# Recognition of TonB by a nanobody

A phenylalanine on one helix of the energy transducer TonB from Acidocella offers a binder a broad, nonpolar ring. Here a nanobody (VHH) is mutated against the surface around it. All structures and binding effects are model predictions, with no laboratory measurement behind them.

Target: MNNMSYGTPAPPVPQAHRAMNLSLPMSDAQAVNAPELTIKGNIGADWNAALSKWVNDHKYYPEAAAAQGQQGSVQVEFTVDRQGNVTGLHMLSSSGSPFLDQAWMGMFADNQLPPFPPGTKDSHITVDATMHYEIVP

Starting nanobody: EVQLVESGGGLVQPGGSLRLSCAASGGFSSLDIMGWFRQAPGKEREFVAAILLLPGSTAYADSVKGRFTISADNSKNTAYLQMNSLKPEDTAVYYCAKERGHRFRDWGQGTLVTVSS

Co-folded model of the target and the binder:
């Protein structure tokens, strides 16, 4: 008598977790890994989506780093207020390339992020953001 | 918003030298990356050199390493490209560009460099 392992089809899992998956614009052989965002604080999912879209729209591979074949990961942390202003931006981990590090830092340093949705209780939200710069043939 | 004006192009013999300048009317800061690109007729634009103003880190295309030197004078809001040992293959329109928080997209009008006898 054969016992065959038939799993009852699981119902679709509700999307309790969604990895933020962002792709880089293609200009040269560039990384396909999405940036990773960790949002610390009480803020609604529509802000998470807005931030992810903003990051995806602004991310890029710096040409100087690409021309020298430089790769690596950069991690930064910053705080965002209700109007999307960034403060406390600092690097948590360097890629070893000044061009990669500056590209990621500079993206947040001089730009205004999406404003908080109405009704958000927290006045400030902390974000850890990691970019993986890889050159893919 | 940012205006970049290249100058210093011209006709030069093989083995000669030229110095290109890029004046940035909006200024630039220690966090800016200034770059030079070139485009020969019928070819795609290619990267030449870049400088991150602080700490002064530089990058060069392999085709120009050892011959070209990028520098900046922050007090004049000007980046420079010193081009030595010029070859006919260096003939192109040279463009400067500025990068901060986004890909190089603010471009000057270009300056023509012709290397010919």
């Amino acid at each position: 008598m054969n016992n065959m392992s038939y799993g009852t089809p699981a119902p679709p899992v509700p999307q309790a977790h969604r990895a933020m998956n962002l792709s880089l614009p293609m200009s040269d052989a560039q990384a396909v890994n999405a940036p990773e965002l960790t949002i610390k604080g009480n803020i609604g999912a529509d802000w998470n989506a807005a931030l992810s879209k903003w990051v995806n729209d602004h991310k890029y591979y710096p040409e100087a780093a690409a021309a020298q074949g430089q790769q690596g990961s950069v991690q930064v942390e910053f705080t965002v207020d209700r109007q999307g202003n960034v403060t406390g931006l600092h690097m948590l981990s360097s890629s070893g390339s000044p061009f990669l590090d500056q590209a990621w830092m500079g993206m947040f340093a001089d730009n205004q992020l999406p404003p908080f949705p109405p009704g958000t209780k927290d006045s400030h939200i902390t974000v850890d953001a990691t970019m993986h710069y890889e050159i893919v043939p | 918003e940012v205006q970049l004006v290249e100058s210093g192009g011209g006709l030069v013999q093989p083995g000669g030298s030229l110095r290109l300048s890029c004046a940035a009317s909006g200024g630039f800061s220690s966090l800016d990356i200034m770059g030079w690109f070139r485009q020969a007729p019928g070819k795609e634009r290619e990267f030449v050199a870049a400088i991150l103003l602080l700490p002064g880190s530089t990058a060069y295309a392999d085709s120009v390493k050892g011959r070209f030197t990028i520098s900046a004078d922050n007090s004049k809001n000007t980046a420079y490209l010193q081009m030595n040992s010029l070859k006919p293959e260096d003939t192109a329109v040279y463009y400067c560009a500025k990068e901060r928080g986004h890909r190089f997209r603010d471009w000057g009008q270009g300056t023509l460099v012709t290397v010919s006898s």

Numbering is sequential along each chain, not an antibody scheme. Initially, the nanobody's Ile33, Leu52, Ser57 and Ala59 surround that ring, target Phe99. Framework residues Phe37 and Phe47 lie against target Glu63, while CDR3 reaches target Tyr60 and Asp110. Each variant is made from, and compared with, the parent: the best design so far.

## 1. P55D

P55D improves the modelled interface. In CDR2, Pro55 has no steady target contact, and the aspartate only grazes target Pro98. The pose shifts, but the contacts do not explain the gain. This variant becomes the parent.

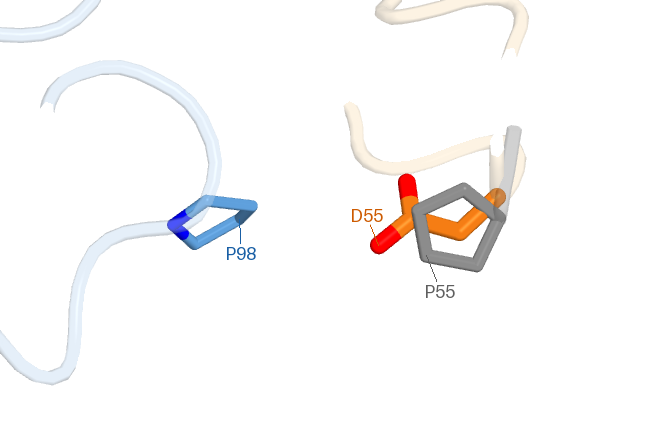
P55D near target Pro98, with the old binder overlaid on the new pose; close-ups show old side chains gray, new ones orange and target residues blue. Here and below, any dashes link polar atoms that lie close in one sampled model; the discussion ignores those that don't recur across predictions.

## 2. A59P/E99D/G101P

With A59P/E99D/G101P, predicted binding is greatly reduced. The model cannot place this variant reliably. In the parent, binder Ala59 fits against target Ala64, Gln68 and Phe99, and binder Glu99 hydrogen-bonds to target Tyr60. Aspartate shortens that reach and the prolines restrict CDR2 and CDR3, so any of these mutations could be responsible.

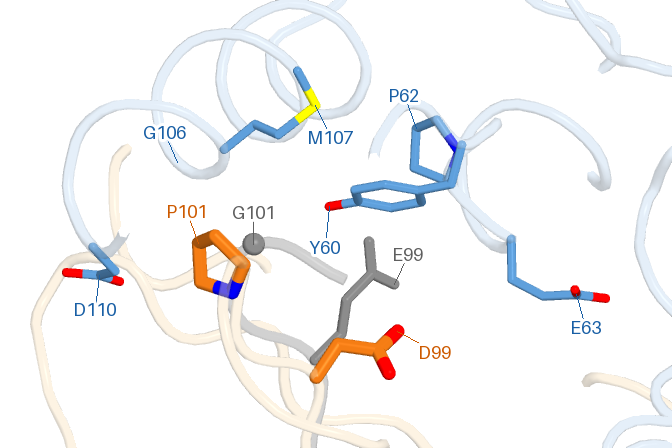
E99D and G101P overlaid on the parent's pose, near target Tyr60, Gly106 and Met107.

## 3. L31N/G101D/R105A

L31N/G101D/R105A is far less likely to bind, by the model. No dependable pose emerges. The parent's Leu31, in CDR1, makes a backbone hydrogen bond to target Gln102, while its Gly101 and Arg105 touch the target only lightly. Aspartate may crowd the space by target Gly106 and Met107, but its effect is not isolated.

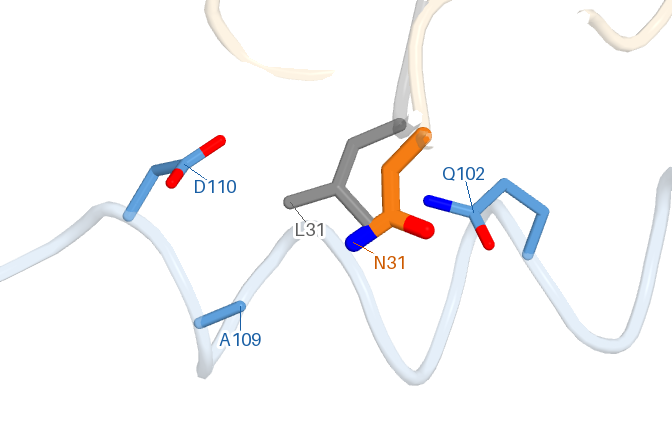
L31N overlaid on the parent's pose, near target Gln102, Ala109 and Asp110.

## 4. R103I

R103I alone makes a much poorer predicted binder. The CDR3 arginine rests against target Tyr60, whereas isoleucine meets target His58 in a shifted pose. A branched hydrocarbon side chain seems ill suited to this spot beside the ring.

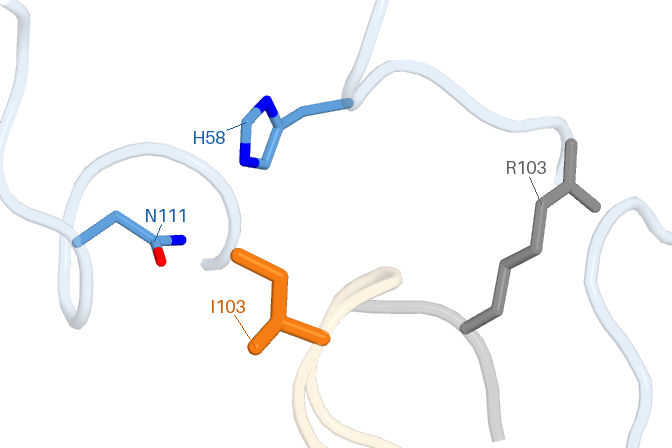
R103I with target His58 and Asn111, the old binder overlaid on the new pose.

## 5. S57T/E99F

The modelled interface deteriorates sharply with S57T/E99F. Threonine keeps the serine's contacts with target Pro98 and Phe99. The new CDR3 phenylalanine, unable to hydrogen-bond through its side chain, leaves target Tyr60 for Glu63. As the pose shifts, binder Ala59 loses target Ala64, and a new salt bridge from binder Arg105 to target Glu63 evidently does not compensate.

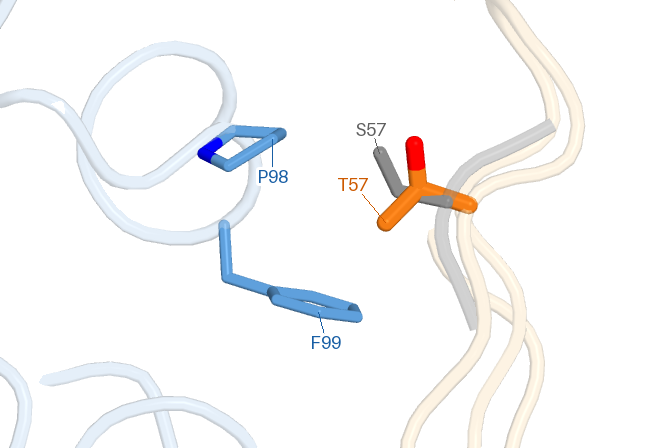
S57T beside target Pro98 and Phe99.

## 6. F28L/I33V/R103P

F28L/I33V/R103P is a better predicted binder. Binder position 28 still has no steady contact, and the smaller Val33 remains against target Phe99. Binder Pro103 keeps contact with target Tyr60 as the pose adjusts. Proline may steady CDR3 while offering the aromatic ring a compact surface, though no mutation can be credited alone. All three pass into the new parent.

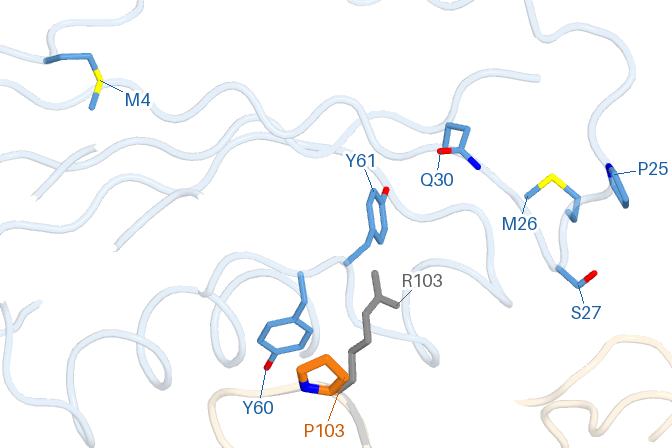
R103P among target residues including Met26, Ser27, Tyr60 and Tyr61.

## 7. T58W

Predicted binding is reduced by T58W. Despite its size, tryptophan merely brushes target Phe99, as the CDR2 threonine does. The pose moves, separating binder Phe47 from target Glu63 and breaking the hydrogen bond between binder Glu99 and target Tyr60. The added bulk appears to disturb the fit without adding useful contact.

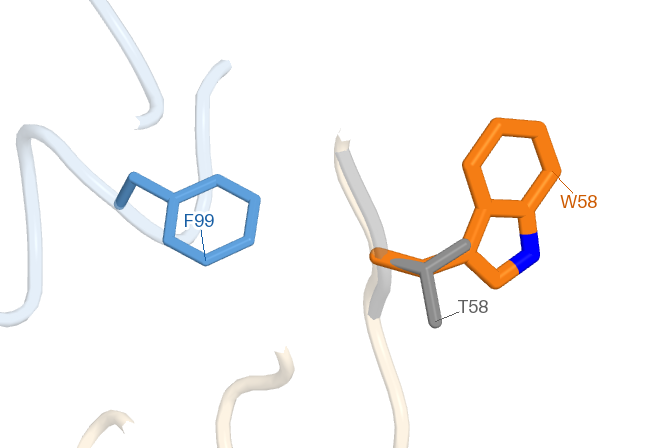
T58W near target Phe99, the old binder overlaid on the new pose.

## 8. S57A/P103G

S57A/P103G leaves predicted binding essentially unchanged. Alanine still meets target Pro98 and Phe99, suggesting that the serine hydroxyl is dispensable. Glycine gives up most contact with target Tyr60, and binder His102 loses its backbone hydrogen bond to that residue. Binder Val33 gains target Gln102 in the shifted pose, perhaps offsetting these losses. The parent is retained.

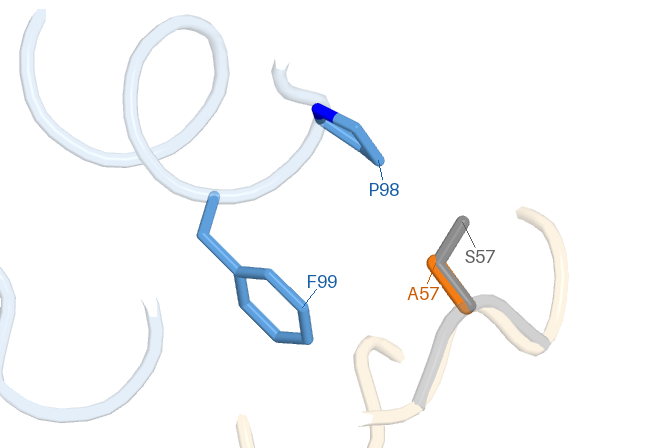
S57A beside target Pro98 and Phe99, the old binder overlaid on the new pose.

## 9. A50P/A59G/R100K

A50P/A59G/R100K is less likely to bind, by the model. The nanobody adopts a different pose, with Pro50 closer to target Ala64 and Phe99. Gly59, lacking alanine's methyl group, keeps only a faint contact with target Gln68. Lys100 preserves the salt bridge to target Asp110 but not arginine's packing. These lost snug contacts plausibly outweigh proline's gain.

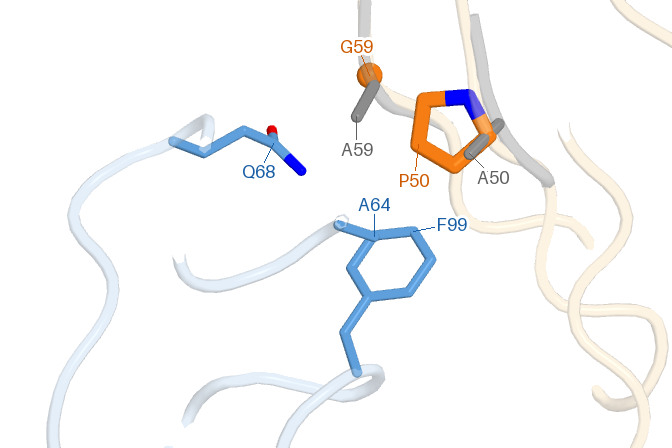
A59G and A50P near target Ala64, Gln68 and Phe99, the old binder overlaid on the new pose.

## 10. A50K/E99R/F104Y

Predicted binding falls steeply with A50K/E99R/F104Y. The model finds no convincing placement. Judging from the parent, lysine brings a long, charged chain toward target Ala64 and Phe99, arginine reverses the charge beside target Tyr60, and tyrosine adds a hydroxyl near target Glu63. Their effects cannot be separated.

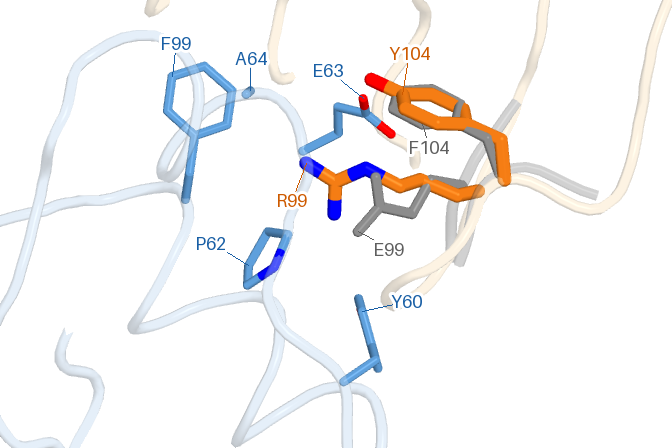
E99R and F104Y overlaid on the parent's pose, near target Tyr60, Pro62 and Glu63.

## 11. I51L/T58S/P103L

The modelled interface deteriorates with I51L/T58S/P103L. Both CDR2 positions stay marginal to target Phe99. Leu103 touches target Thr8 as well as Tyr60, but the pose shifts and binder His102 loses its backbone hydrogen bond. Together with R103I, this suggests that a branched side chain at 103 fits poorly.

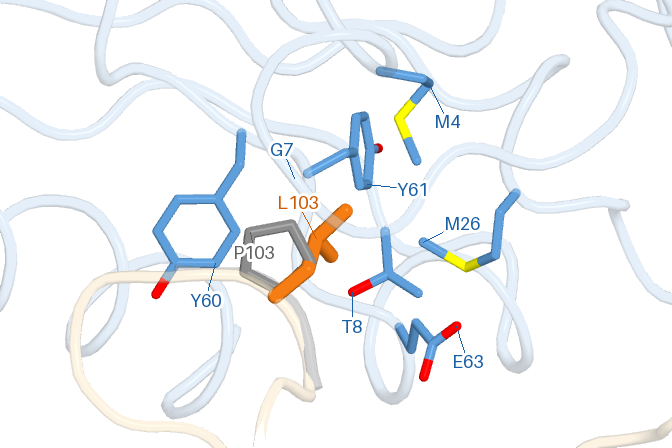
P103L near target Thr8 and Tyr60, the old binder overlaid on the new pose.

## 12. S57V/E99P

S57V/E99P gives a far poorer predicted binder. Valine preserves the contacts with target Pro98 and Phe99, and proline still touches target Tyr60, without glutamate's hydrogen bond. Elsewhere in CDR3, Arg100 loses its salt bridge to target Asp110, Pro103 leaves target Tyr60, and the His102 backbone bonds to target His58 instead of Tyr60. Proline probably reshapes the loop, although valine may contribute.

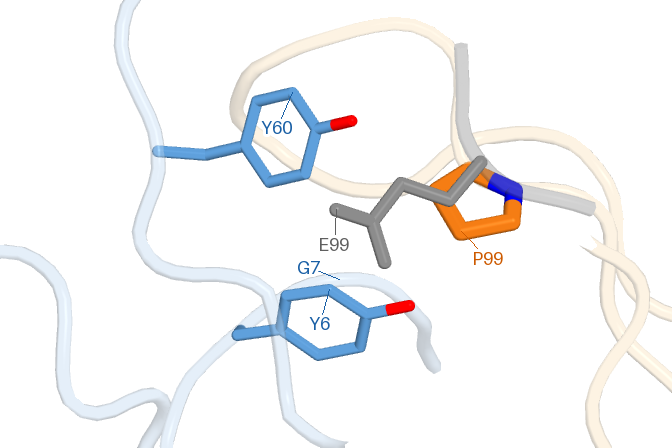
E99P near target Tyr6, Gly7 and Tyr60, the old binder overlaid on the new pose.

## 13. L31E/S57N/G101L

L31E/S57N/G101L greatly reduces predicted binding. Glu31 lies closer to target Gln102 than leucine does, but brings its negative charge near target Asp110, which Leu101 also contacts. Asn57 keeps target Pro98 and loses Phe99. Binder Glu99 gains a hydrogen bond to the target Glu63 backbone, yet binder Phe37 and Phe47 leave Glu63 and Ala59 leaves target Ala64. Repulsion and added bulk may both displace the nanobody.

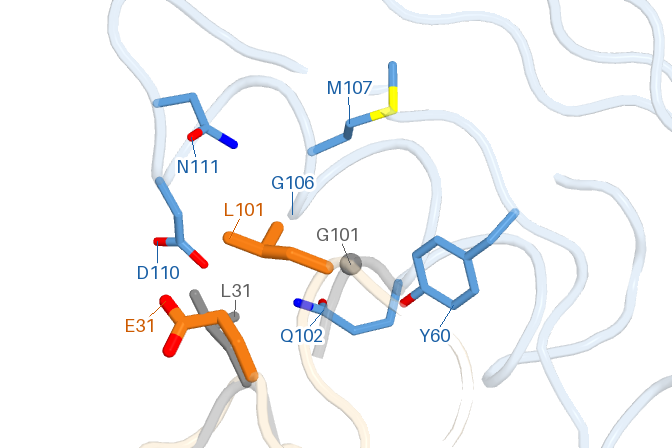
G101L and L31E near target Gln102 and Asp110, the old binder overlaid on the new pose.

## 14. L31S/V33R

By the model, L31S/V33R is much less likely to bind. Ser31 trades a light contact with target Gln102 for one with Asp110. Arg33 abandons target Phe99, reaching target Ala103 and hydrogen-bonding to Tyr60. Binder Glu99 and His102 lose their own bonds to that tyrosine, and binder Ser57 slips off Phe99. A long, charged chain seems a poor substitute for valine's nonpolar fit.

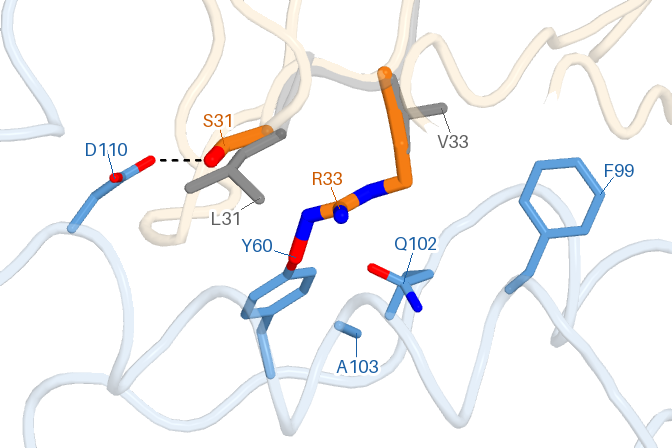
V33R and L31S near target Tyr60, Phe99, Ala103 and Asp110, the old binder overlaid on the new pose.

## 15. L54G/G101Y/H102Y

L54G/G101Y/H102Y is a poorer predicted binder. Gly54 loses leucine's slight contact with target Gln102. Tyr101 lies against target Asp110 and hydrogen-bonds to it, while Tyr102 meets target His58 instead of bonding to Tyr60. Binder Glu99 also loses its hydrogen bond, and Phe47 parts from target Glu63. The larger rings may gain local contacts at the expense of the overall fit.

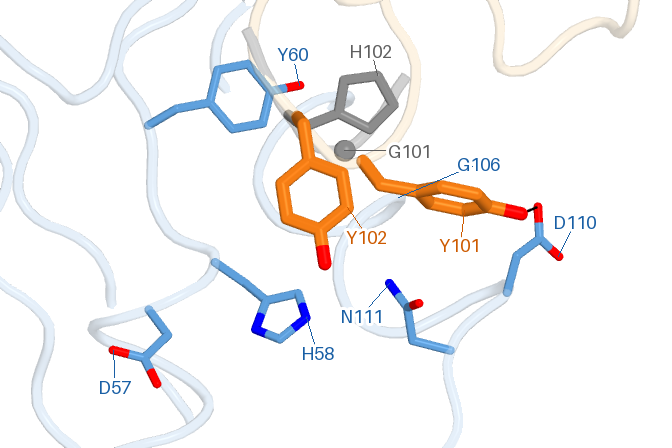
G101Y and H102Y near target His58, Tyr60 and Asp110, the old binder overlaid on the new pose.

## 16. L31S/L54R

The modelled interface improves with L31S/L54R. Both leucines only skim target Gln102, whereas Ser31 makes a backbone hydrogen bond to it and Arg54 also hydrogen-bonds to it. Polar partners suit a glutamine, which plausibly explains the gain. Binder Glu99 loses its hydrogen bond to target Tyr60 in the shifted pose, so that bond is not essential. The result also points to arginine as the likelier problem in L31S/V33R. Both mutations are kept.

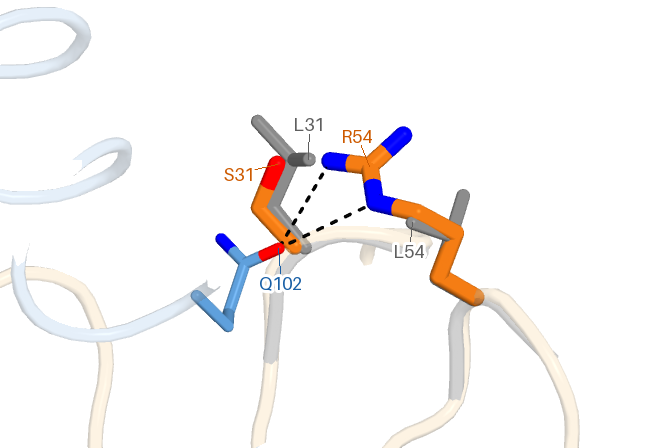
L31S and L54R beside target Gln102, the old binder overlaid on the new pose.

## The resulting nanobody

The best design carries F28L/L31S/I33V/L54R/P55D/R103P. It is a far better predicted binder than the starting nanobody, and its interface is modelled with confidence.

Final nanobody: EVQLVESGGGLVQPGGSLRLSCAASGGLSSSDVMGWFRQAPGKEREFVAAILLRDGSTAYADSVKGRFTISADNSKNTAYLQMNSLKPEDTAVYYCAKERGHPFRDWGQGTLVTVSS

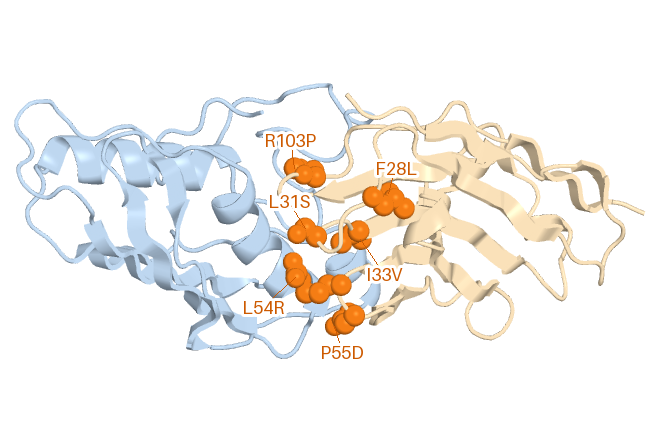
The whole final complex, with the target pale blue, the binder pale orange and side chains that differ from the start as orange spheres.

## What this target wants

Around target Pro98 and Phe99, the predictions favor modest, uncharged side chains: Val33, Leu52, serine or alanine at 57, and Ala59. The framework's Phe37 and Phe47, with CDR3 Phe104, cover target Glu63. Target Gln102 suits hydrogen-bond partners, here the Ser31 backbone and Arg54, while target Gln68 forms a backbone hydrogen bond with the binder's own Tyr60.

In CDR3, the model favors Arg100 opposite target Asp110, with Glu99, the His102 backbone and a compact Pro103 against target Tyr60. Every variant replacing binder Glu99 or Gly101 fares worse, though always alongside other mutations.

The predictions argue against tryptophan at binder position 58 and branched side chains at 103 and, more tentatively, against a long, charged residue at 33 or an acid at 31. Throughout, a new contact tends to bring no predicted benefit when it comes at the cost of the existing fit.